# Reading a nanobody interface on Squamosa promoter-binding protein 15

The starting design is a nanobody that sits against Squamosa promoter-binding protein 15, covering a helix and the strands beside it.

Target sequence: MSWVANVMISVDAADSATVETLSEWLRTDAPRRARPDVHGVGFLKLLTSPESNQWGGWKHPECEVWAGALNHADLDALKQRVFEMPWREPNQVQLLVMDQEEGFFRMWMIRGGELRQFAPLQPNEEDEGFYLG

Starting nanobody: ELQLVESGGGLVQAGGSLTVSCAASGFTFGITRMGWSRQAPGKERELVAAIDDDGPPNYADTVKGRFTISRDNAKNTLYLQMNSLKPEDTAMYYCAAVRSRLEGDDVIFSWYWGQGTQVTVSG

In silico complex, binder last:
């Protein structure tokens, strides 16, 4: 059975080599969900290269974005690895993950020495006030 | 009680070598991801090296090729071997352990720091 996680990471350009290291870890060492003795889940590809802009539009991107569709990735292990990388600019790291079972992107950033999720608020339909309006 | 106690800092001449150590207790050391950070006066703290339980270490570009992180799980001790030291390596060096907690369905990762050991590189 396959599990796909669609991943994007945005970083400062000074951290391009750090993303390469992260990408190699994904390829060779990252644990698989439900099968942690099996290693390797994919890799990341640079989408915002000055030579080959796959970002689209009529302007060159003002960001550095890497992306990959990962197979059976253990998402907590991914998050932990991203957190422990020696980023030059940790405050510019933005990790976006759409797990196949969820169907929407979640976002993590490094703030206050922590990797924290930032997700949109959704209404609480169990709140009595939600339906009276 | 979680404790990280650094030692081995000191004064060393540029081009020299020094090893700092971190004695760890109060947690399961062999499965805990560990690292070293440093902070010079007036500067932000910088993670310089990290090591997990079974993968290759990671190094900041500023120390790659000169510093080596290692661990001895039998002694619950983390090491940082520093070679070819430069004056800009002068800093307080902190041992670090990754900690996690749950907030709802999300796992929050953070660093727990020791008190640090001073490394001063002269000349």
């Amino acid at each position: 059975m396959s599990w796909v996680a669609n991943v994007m990471i945005s970083v400062d350009a000074a951290d391009s080599a750090t993303v390469e290291t992260l990408s190699e870890w994904l390829r060779t060492d990252a644990p698989r969900r439900a099968r942690p003795d099996v290693h390797g889940v994919g890799f990341l590809k640079l989408l915002t290269s000055p030579e080959s802009n796959q970002w689209g539009g009529w302007k060159h991107p003002e960001c550095e974005v890497w992306a990959g569709a990962l197979n059976h990735a253990d998402l907590d292990a991914l998050k932990q690895r991203v957190f422990e990388m020696p980023w030059r600019e940790p405050n510019q790291v933005q990790l976006l993950v759409m797990d196949q079972e969820e169907g929407f992107f979640r976002m993590w950033m490094i703030r206050g020495g922590e990797l924290r999720q930032f997700a949109p608020l959704q209404p609480n339909e169990e709140d009595e006030g939600f339906y009276l309006g | 009680e979680l404790q990280l106690v650094e030692s081995g800092g000191g004064l060393v001449q540029a081009g020299g070598s020094l090893t700092v150590s971190c004695a760890a207790s109060g947690f399961t050391f062999g499965i805990t991801r560990m690292g070293w950070s440093r902070q010079a006066p007036g500067k932000e703290r910088e993670l310089v090296a990290a090591i997990d339980d079974d993968g290759p270490p990671n190094y900041a570009d500023t120390v790659k090729g000169r510093f080596t992180i290692s661990r001895d799980n039998a002694k619950n001790t983390l090491y940082l071997q520093m070679n070819s030291l430069k004056p800009e390596d002068t800093a307080m060096y902190y041992c670090a352990a990754v900690r996690s907690r749950l907030e709802g369905d999300d796992v929050i990762f953070s660093w727990y720091w020791g008190q640090g050991t001073q490394v001063t590189v002269s000349g």

All structures and binding effects here are computed, not measured, and may be mistaken. Numbering runs sequentially along each chain, with no antibody scheme.

The nanobody's CDR3 loop supplies most of the contact, reaching from Lys79, Gln80, Phe83 and Glu84 on the target's helix to its strand at Glu114 through Gln117. Arg33 of CDR1 meets the same helix, while CDR2 lies against the target's Asp29, Arg81, Met85 and Pro86. Each design is made from, and compared with, the best so far, called the parent sequence.

## N58Q and V107I

Problem: What happens when Asn58 in CDR2 and Val107 in CDR3 each grow by one carbon?

Solution: The pair is predicted to weaken binding. In the parent, Asn58 rests against the target's Met85 and Pro86, while Val107 only grazes its Asp76, Lys79 and Leu115. The new design cannot be placed reliably, and neither change can be blamed alone.

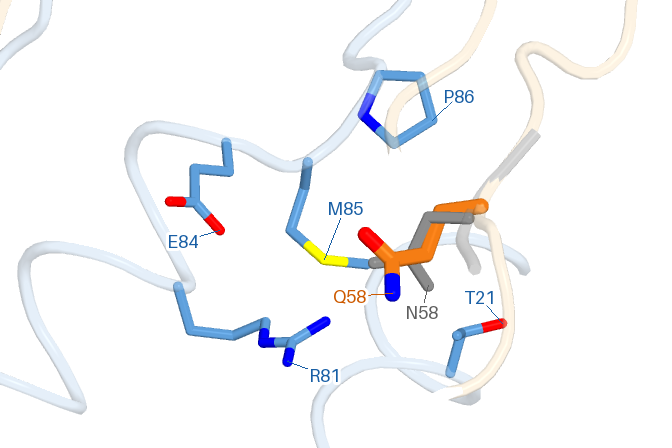
N58Q near the target's Glu84, Met85 and Pro86, with the old side chain in gray, the new one in orange and target residues in blue. Each close-up shows one of several predicted models, with close polar atoms joined by dashes; a bond that most other predictions lack is treated as absent in the text.

## E103T

Problem: Can a short, neutral threonine stand in for Glu103 in CDR3?

Solution: Predicted binding is much weaker with E103T. Glu103 forms a salt bridge with Arg116 on the target's strand, and threonine has neither the charge nor the reach to copy it. That is the likely cause, although no dependable model of the new complex emerges.

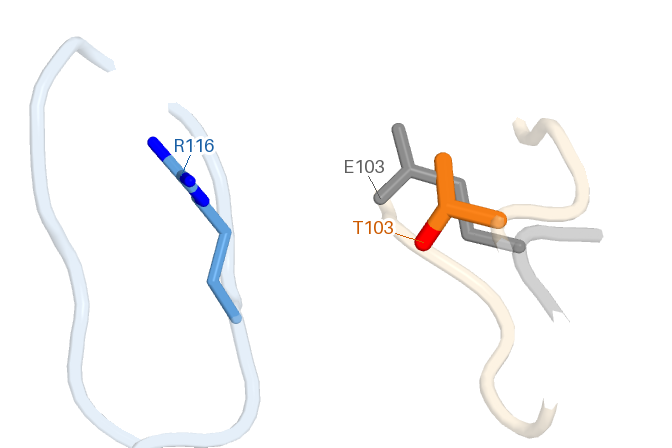
E103T beside the target's Arg116.

## S110R

Problem: How does the nanobody fare with arginine replacing Ser110 in CDR3?

Solution: S110R is expected to hurt badly. Ser110 lies against the target's Glu114, so a positive charge might look attractive, yet the design finds no convincing position on the target. The site may simply lack room for so long a side chain.

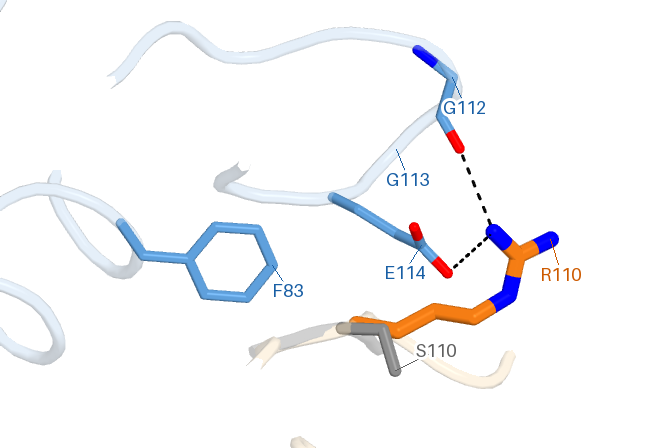
S110R with the target's Phe83, Gly113 and Glu114.

## F109V

Problem: What if Phe109 in CDR3 becomes valine, smaller but still hydrophobic?

Solution: F109V is predicted to be very damaging. Phe109 nestles among the target's Lys79, Gln80, Phe83 and Leu115, and shares a main-chain hydrogen bond with that leucine. The valine's contacts are uncertain, but it is probably too small to fill this space between helix and strand.

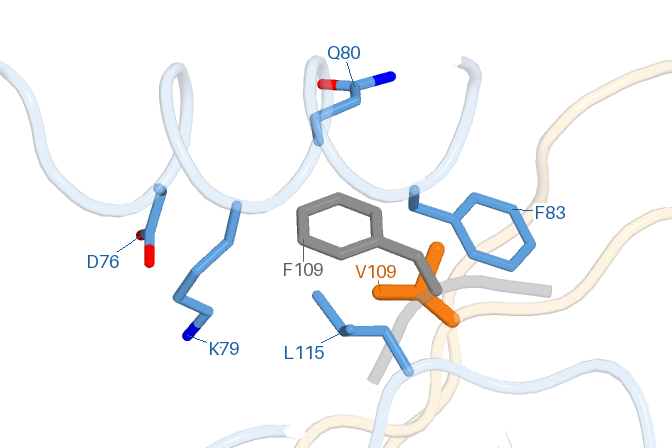
F109V, overlaid on the parent's pose, among the target's Lys79, Gln80, Phe83 and Leu115.

## F109Q

Problem: And what of glutamine, longer than valine and polar, at the same position?

Solution: F109Q also leaves predicted binding far weaker than the parent's. No trustworthy placement results, but a flexible amide seems a poor substitute for a ring against the target's Phe83 and Leu115. Taken with valine, it suggests that the site needs both bulk and nonpolar surface.

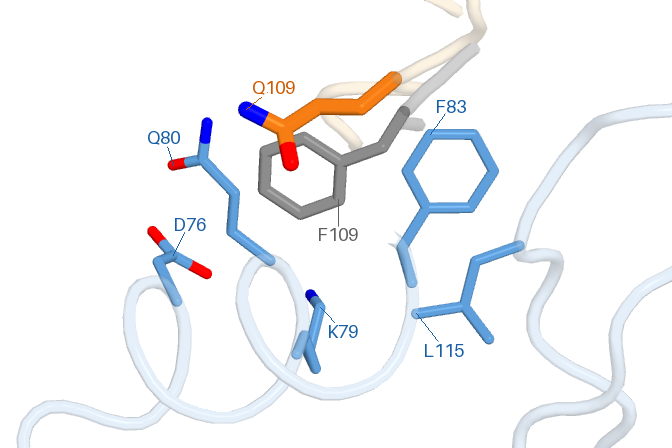
F109Q, superimposed on the parent's pose, with the target's Lys79, Gln80, Phe83 and Leu115.

## E103Q

Problem: Glutamine keeps the shape of the nanobody's Glu103 but removes its charge. What follows?

Solution: E103Q is expected to hurt, though less than E103T. The salt bridge to the target's Arg116 is no longer possible, and the bound arrangement is unclear. Charge therefore appears to matter, with glutamine's length perhaps softening the loss.

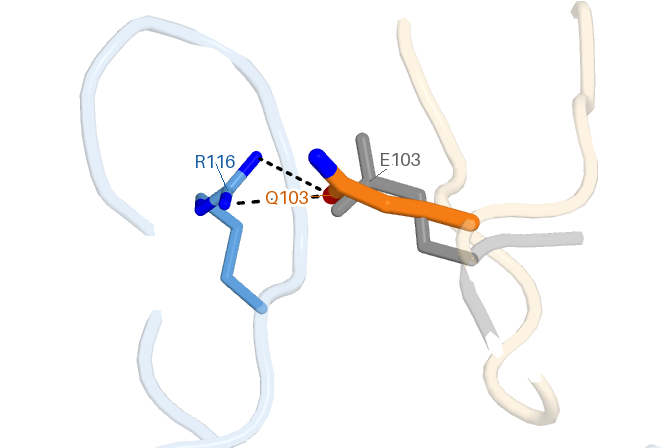
E103Q next to the target's Arg116.

## D106G

Problem: What does trading Asp106 for glycine do in CDR3?

Solution: D106G is predicted to weaken binding sharply. Asp106 forms a salt bridge with the target's Lys79 and hydrogen bonds with its Trp108 and Gln117. Glycine offers no side chain and may also loosen the loop, though the new complex is too uncertain to show this.

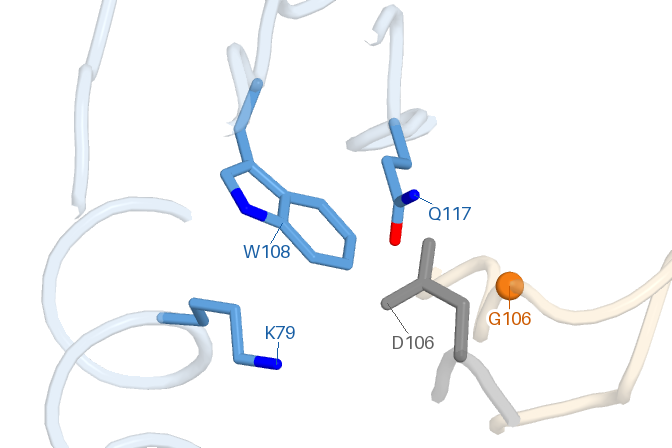
D106G with the target's Lys79, Trp108 and Gln117.

## P56L

Problem: Suppose leucine replaces the rigid Pro56 in CDR2. Which way does the prediction move?

Solution: P56L is predicted to strengthen binding, and this design becomes the parent sequence. Leucine leans on the target's Asp29, as proline does. Nearby, the nanobody's Asp52 loses its salt bridge to the target's Arg81 but also escapes the like charge of Glu84. This mixed exchange does not clearly explain the gain.

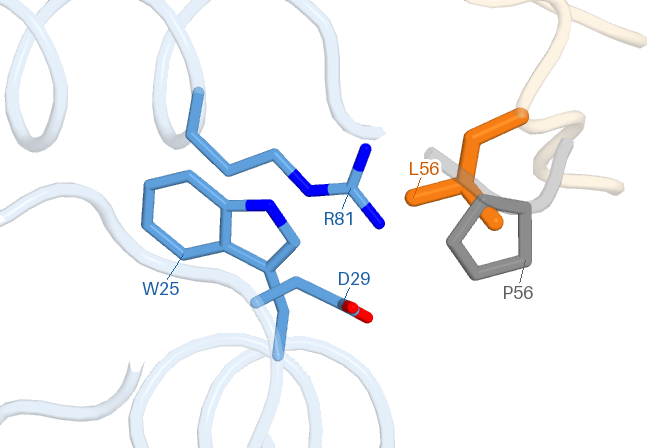
P56L near the target's Trp25, Asp29 and Arg81.

## D106Y

Problem: With Leu56 in place, what comes of putting a large aromatic tyrosine at the nanobody's position 106?

Solution: Predicted binding is far weaker with D106Y. In the current parent, Asp106 hydrogen-bonds to the backbone of the target's Gln117. Tyrosine instead bonds to the target's Arg106 and lies against that residue, Trp108 and Gln117. Since glycine also fares badly, the site seems to prefer a short acidic group to either more or less bulk.

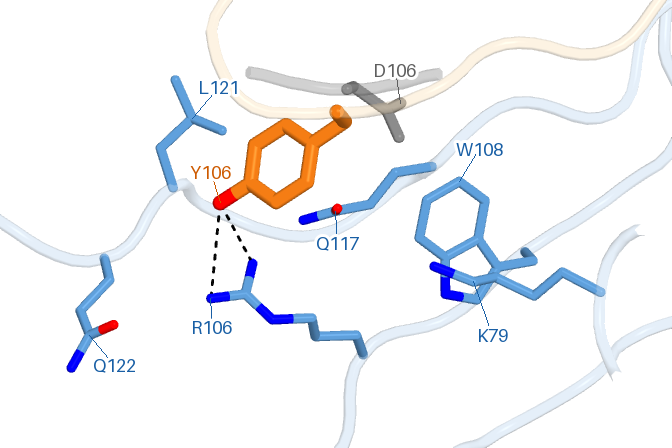
D106Y among the target's Lys79, Arg106, Trp108 and Gln117.

## L56Y and Y59K

Problem: In CDR2, Leu56 becomes tyrosine and Tyr59 becomes lysine. What is the combined effect?

Solution: These changes are expected to hurt. Position 56 shifts its contact from the target's Asp29 to Trp25 and Arg81, while position 59 only brushes the target's Pro86 with either side chain. The nanobody's Arg33 also ends up near the target's Arg81. That repulsion may contribute, but the effects of the two changes cannot be separated.

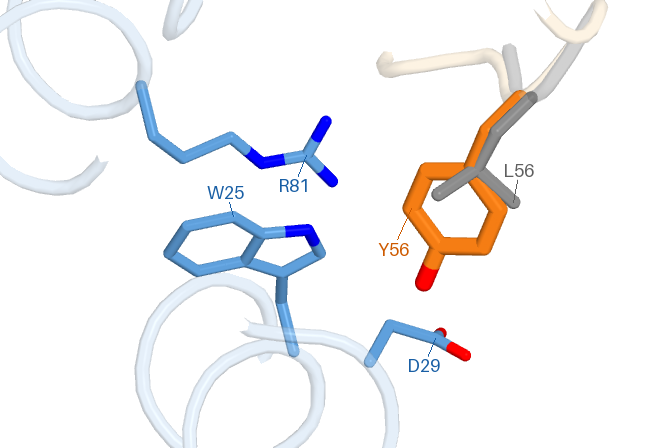
L56Y with the target's Trp25, Asp29 and Arg81.

## R33T and W111F

Problem: What if Arg33 in CDR1 shrinks to threonine while Trp111 in CDR3 shrinks to phenylalanine?

Solution: The combination is predicted to be severely damaging. In the parent, Arg33 touches the target's Gln80 and forms a salt bridge with Glu84, and Trp111 rests on the target's Phe83. The new design has no reliable bound structure, and from this result alone either change could be responsible.

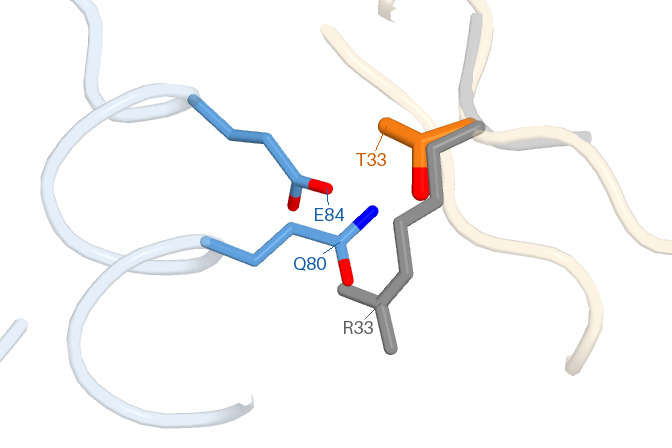
R33T, overlaid on the parent's pose, beside the target's Gln80 and Glu84.

## R33T

Problem: What does threonine at position 33 do when the nanobody keeps Trp111?

Solution: Alone, R33T is predicted to be advantageous, and it joins P56L in the parent sequence. Threonine gives up the salt bridge but hydrogen-bonds to the target's Gln80 and Glu84. The nanobody's Asp52 regains its bridge to the target's Arg81 and its Val98 meets Gln80, although its Ala60 leaves the target's Pro86. A short polar side chain may let the helix settle more snugly. The previous loss now points to W111F, at least in company with Thr33.

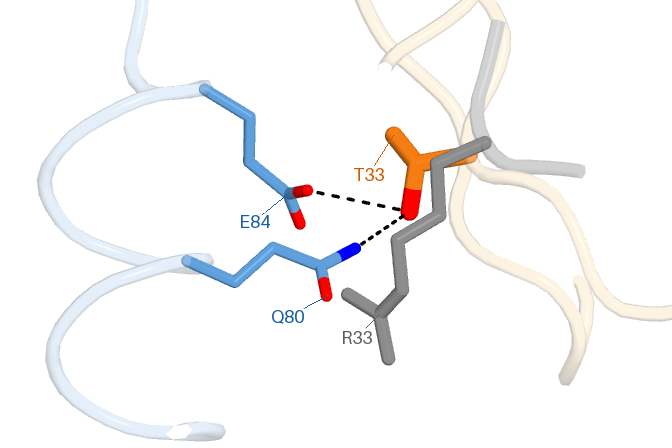
R33T with the target's Gln80 and Glu84.

## W111Y

Problem: Can tyrosine, another aromatic residue with a polar group, take over from Trp111 in CDR3?

Solution: W111Y is predicted to weaken binding. Tryptophan covers both Phe83 and Glu84 of the target in this parent, whereas tyrosine keeps only Phe83. The broader double ring seems useful, which also fits the design containing W111F.

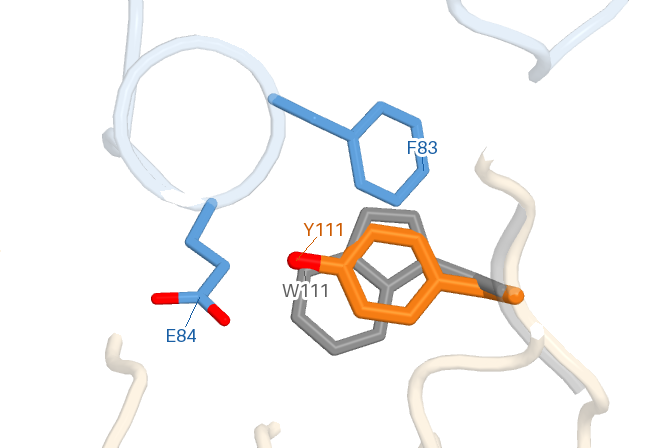
W111Y beside the target's Phe83 and Glu84.

## I108L

Problem: Changing Ile108 in CDR3 to leucine moves only a branch point. Does that matter?

Solution: Predicted binding is weaker with I108L. Isoleucine lies along the target's Glu114 and Arg116, while leucine merely skims that strand, and an added hydrogen bond from the nanobody's Asp106 to the target's Gln117 does not compensate. Branching at the beta carbon, which favors an extended backbone, may be what suits this position.

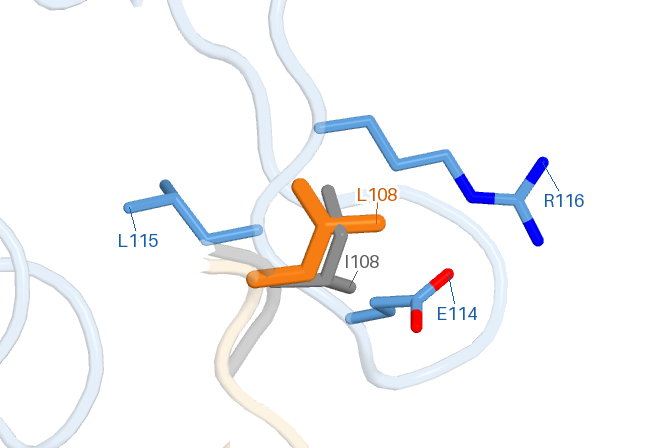
I108L along the target's Glu114, Leu115 and Arg116.

## V107T and I108V

Problem: How does CDR3 respond when Val107 becomes threonine and Ile108 becomes valine?

Solution: Together they are expected to help, and both enter the parent sequence. Where Val107 hardly reaches the target, Thr107 hydrogen-bonds to the target's Asp76 and, through its own backbone, to Lys79. Val108 stays beta-branched and keeps the contacts with the target's Glu114 and Arg116. The new hydrogen bonds are a plausible reason, but neither change is tested alone.

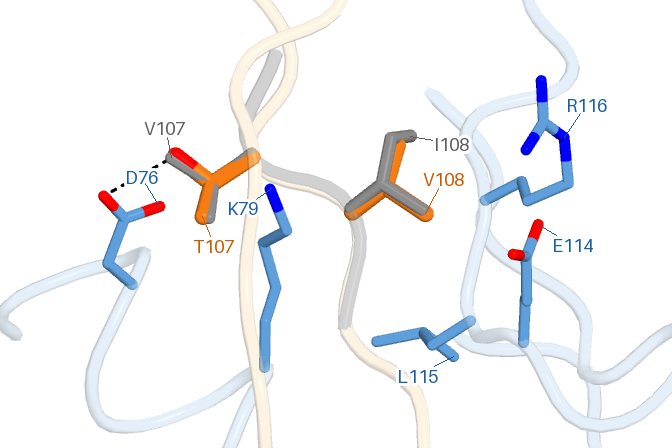
V107T and I108V with the target's Asp76, Lys79, Glu114, Leu115 and Arg116.

## V98T

Problem: What does a valine-to-threonine change do at position 98 of CDR3?

Solution: V98T is predicted to weaken binding greatly. Val98 sits against the target's Gln80 and Phe83; threonine keeps Phe83 and hydrogen-bonds to Glu84. Meanwhile the nanobody's Thr33, Asp106 and Thr107 lose hydrogen bonds to the target's Gln80, Gln117 backbone and Lys79, respectively. Satisfying the new hydroxyl may pull the wider interface out of alignment.

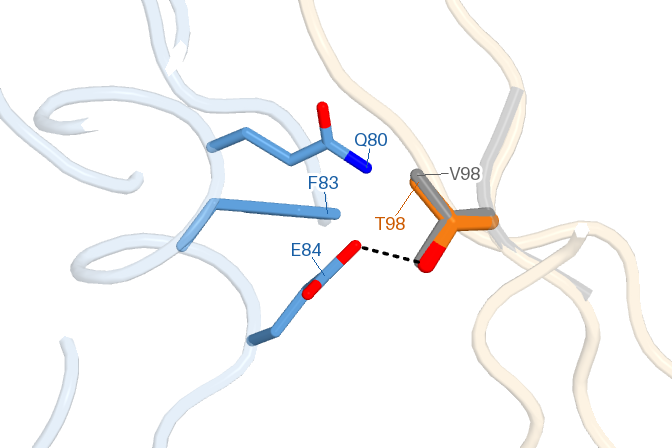
V98T near the target's Gln80, Phe83 and Glu84.

## The best design

The top-ranked design carries R33T, P56L, V107T and I108V. Its predicted binding is much stronger than that of the start, and its interface is modelled with confidence.

Final nanobody: ELQLVESGGGLVQAGGSLTVSCAASGFTFGITTMGWSRQAPGKERELVAAIDDDGLPNYADTVKGRFTISRDNAKNTLYLQMNSLKPEDTAMYYCAAVRSRLEGDDTVFSWYWGQGTQVTVSG

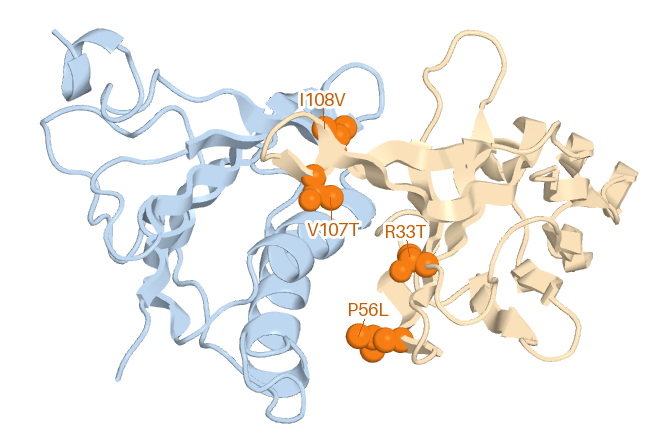
The whole final complex, with the target in pale blue, the nanobody in pale orange and side chains that differ from the start as orange spheres.

## What this target wants from a binder

The predictions favor a nonpolar core around the target's Phe83, built from the nanobody's Val98, Phe109 and Trp111. At its edge they favor acidic side chains, with Glu103 facing the target's Arg116 and Asp106 facing its Lys79, Trp108 and Gln117.

Along the target's helix, the preferred design uses short polar groups: Thr33 for Gln80 and Glu84, and Thr107 for Asp76. Against the strand it has a beta-branched residue at 108 and a small serine at 110. Leucine is favored over proline at the nanobody's position 56, although it is not among the final design's main contacts.

The predictions argue against shrinking the nanobody's core rings, neutralizing position 103 or 106, and placing arginine at 110, leucine at 108 or threonine at 98. A new hydrogen bond is not enough by itself, as D106Y and V98T suggest, so each change is best judged by what happens across the whole interface.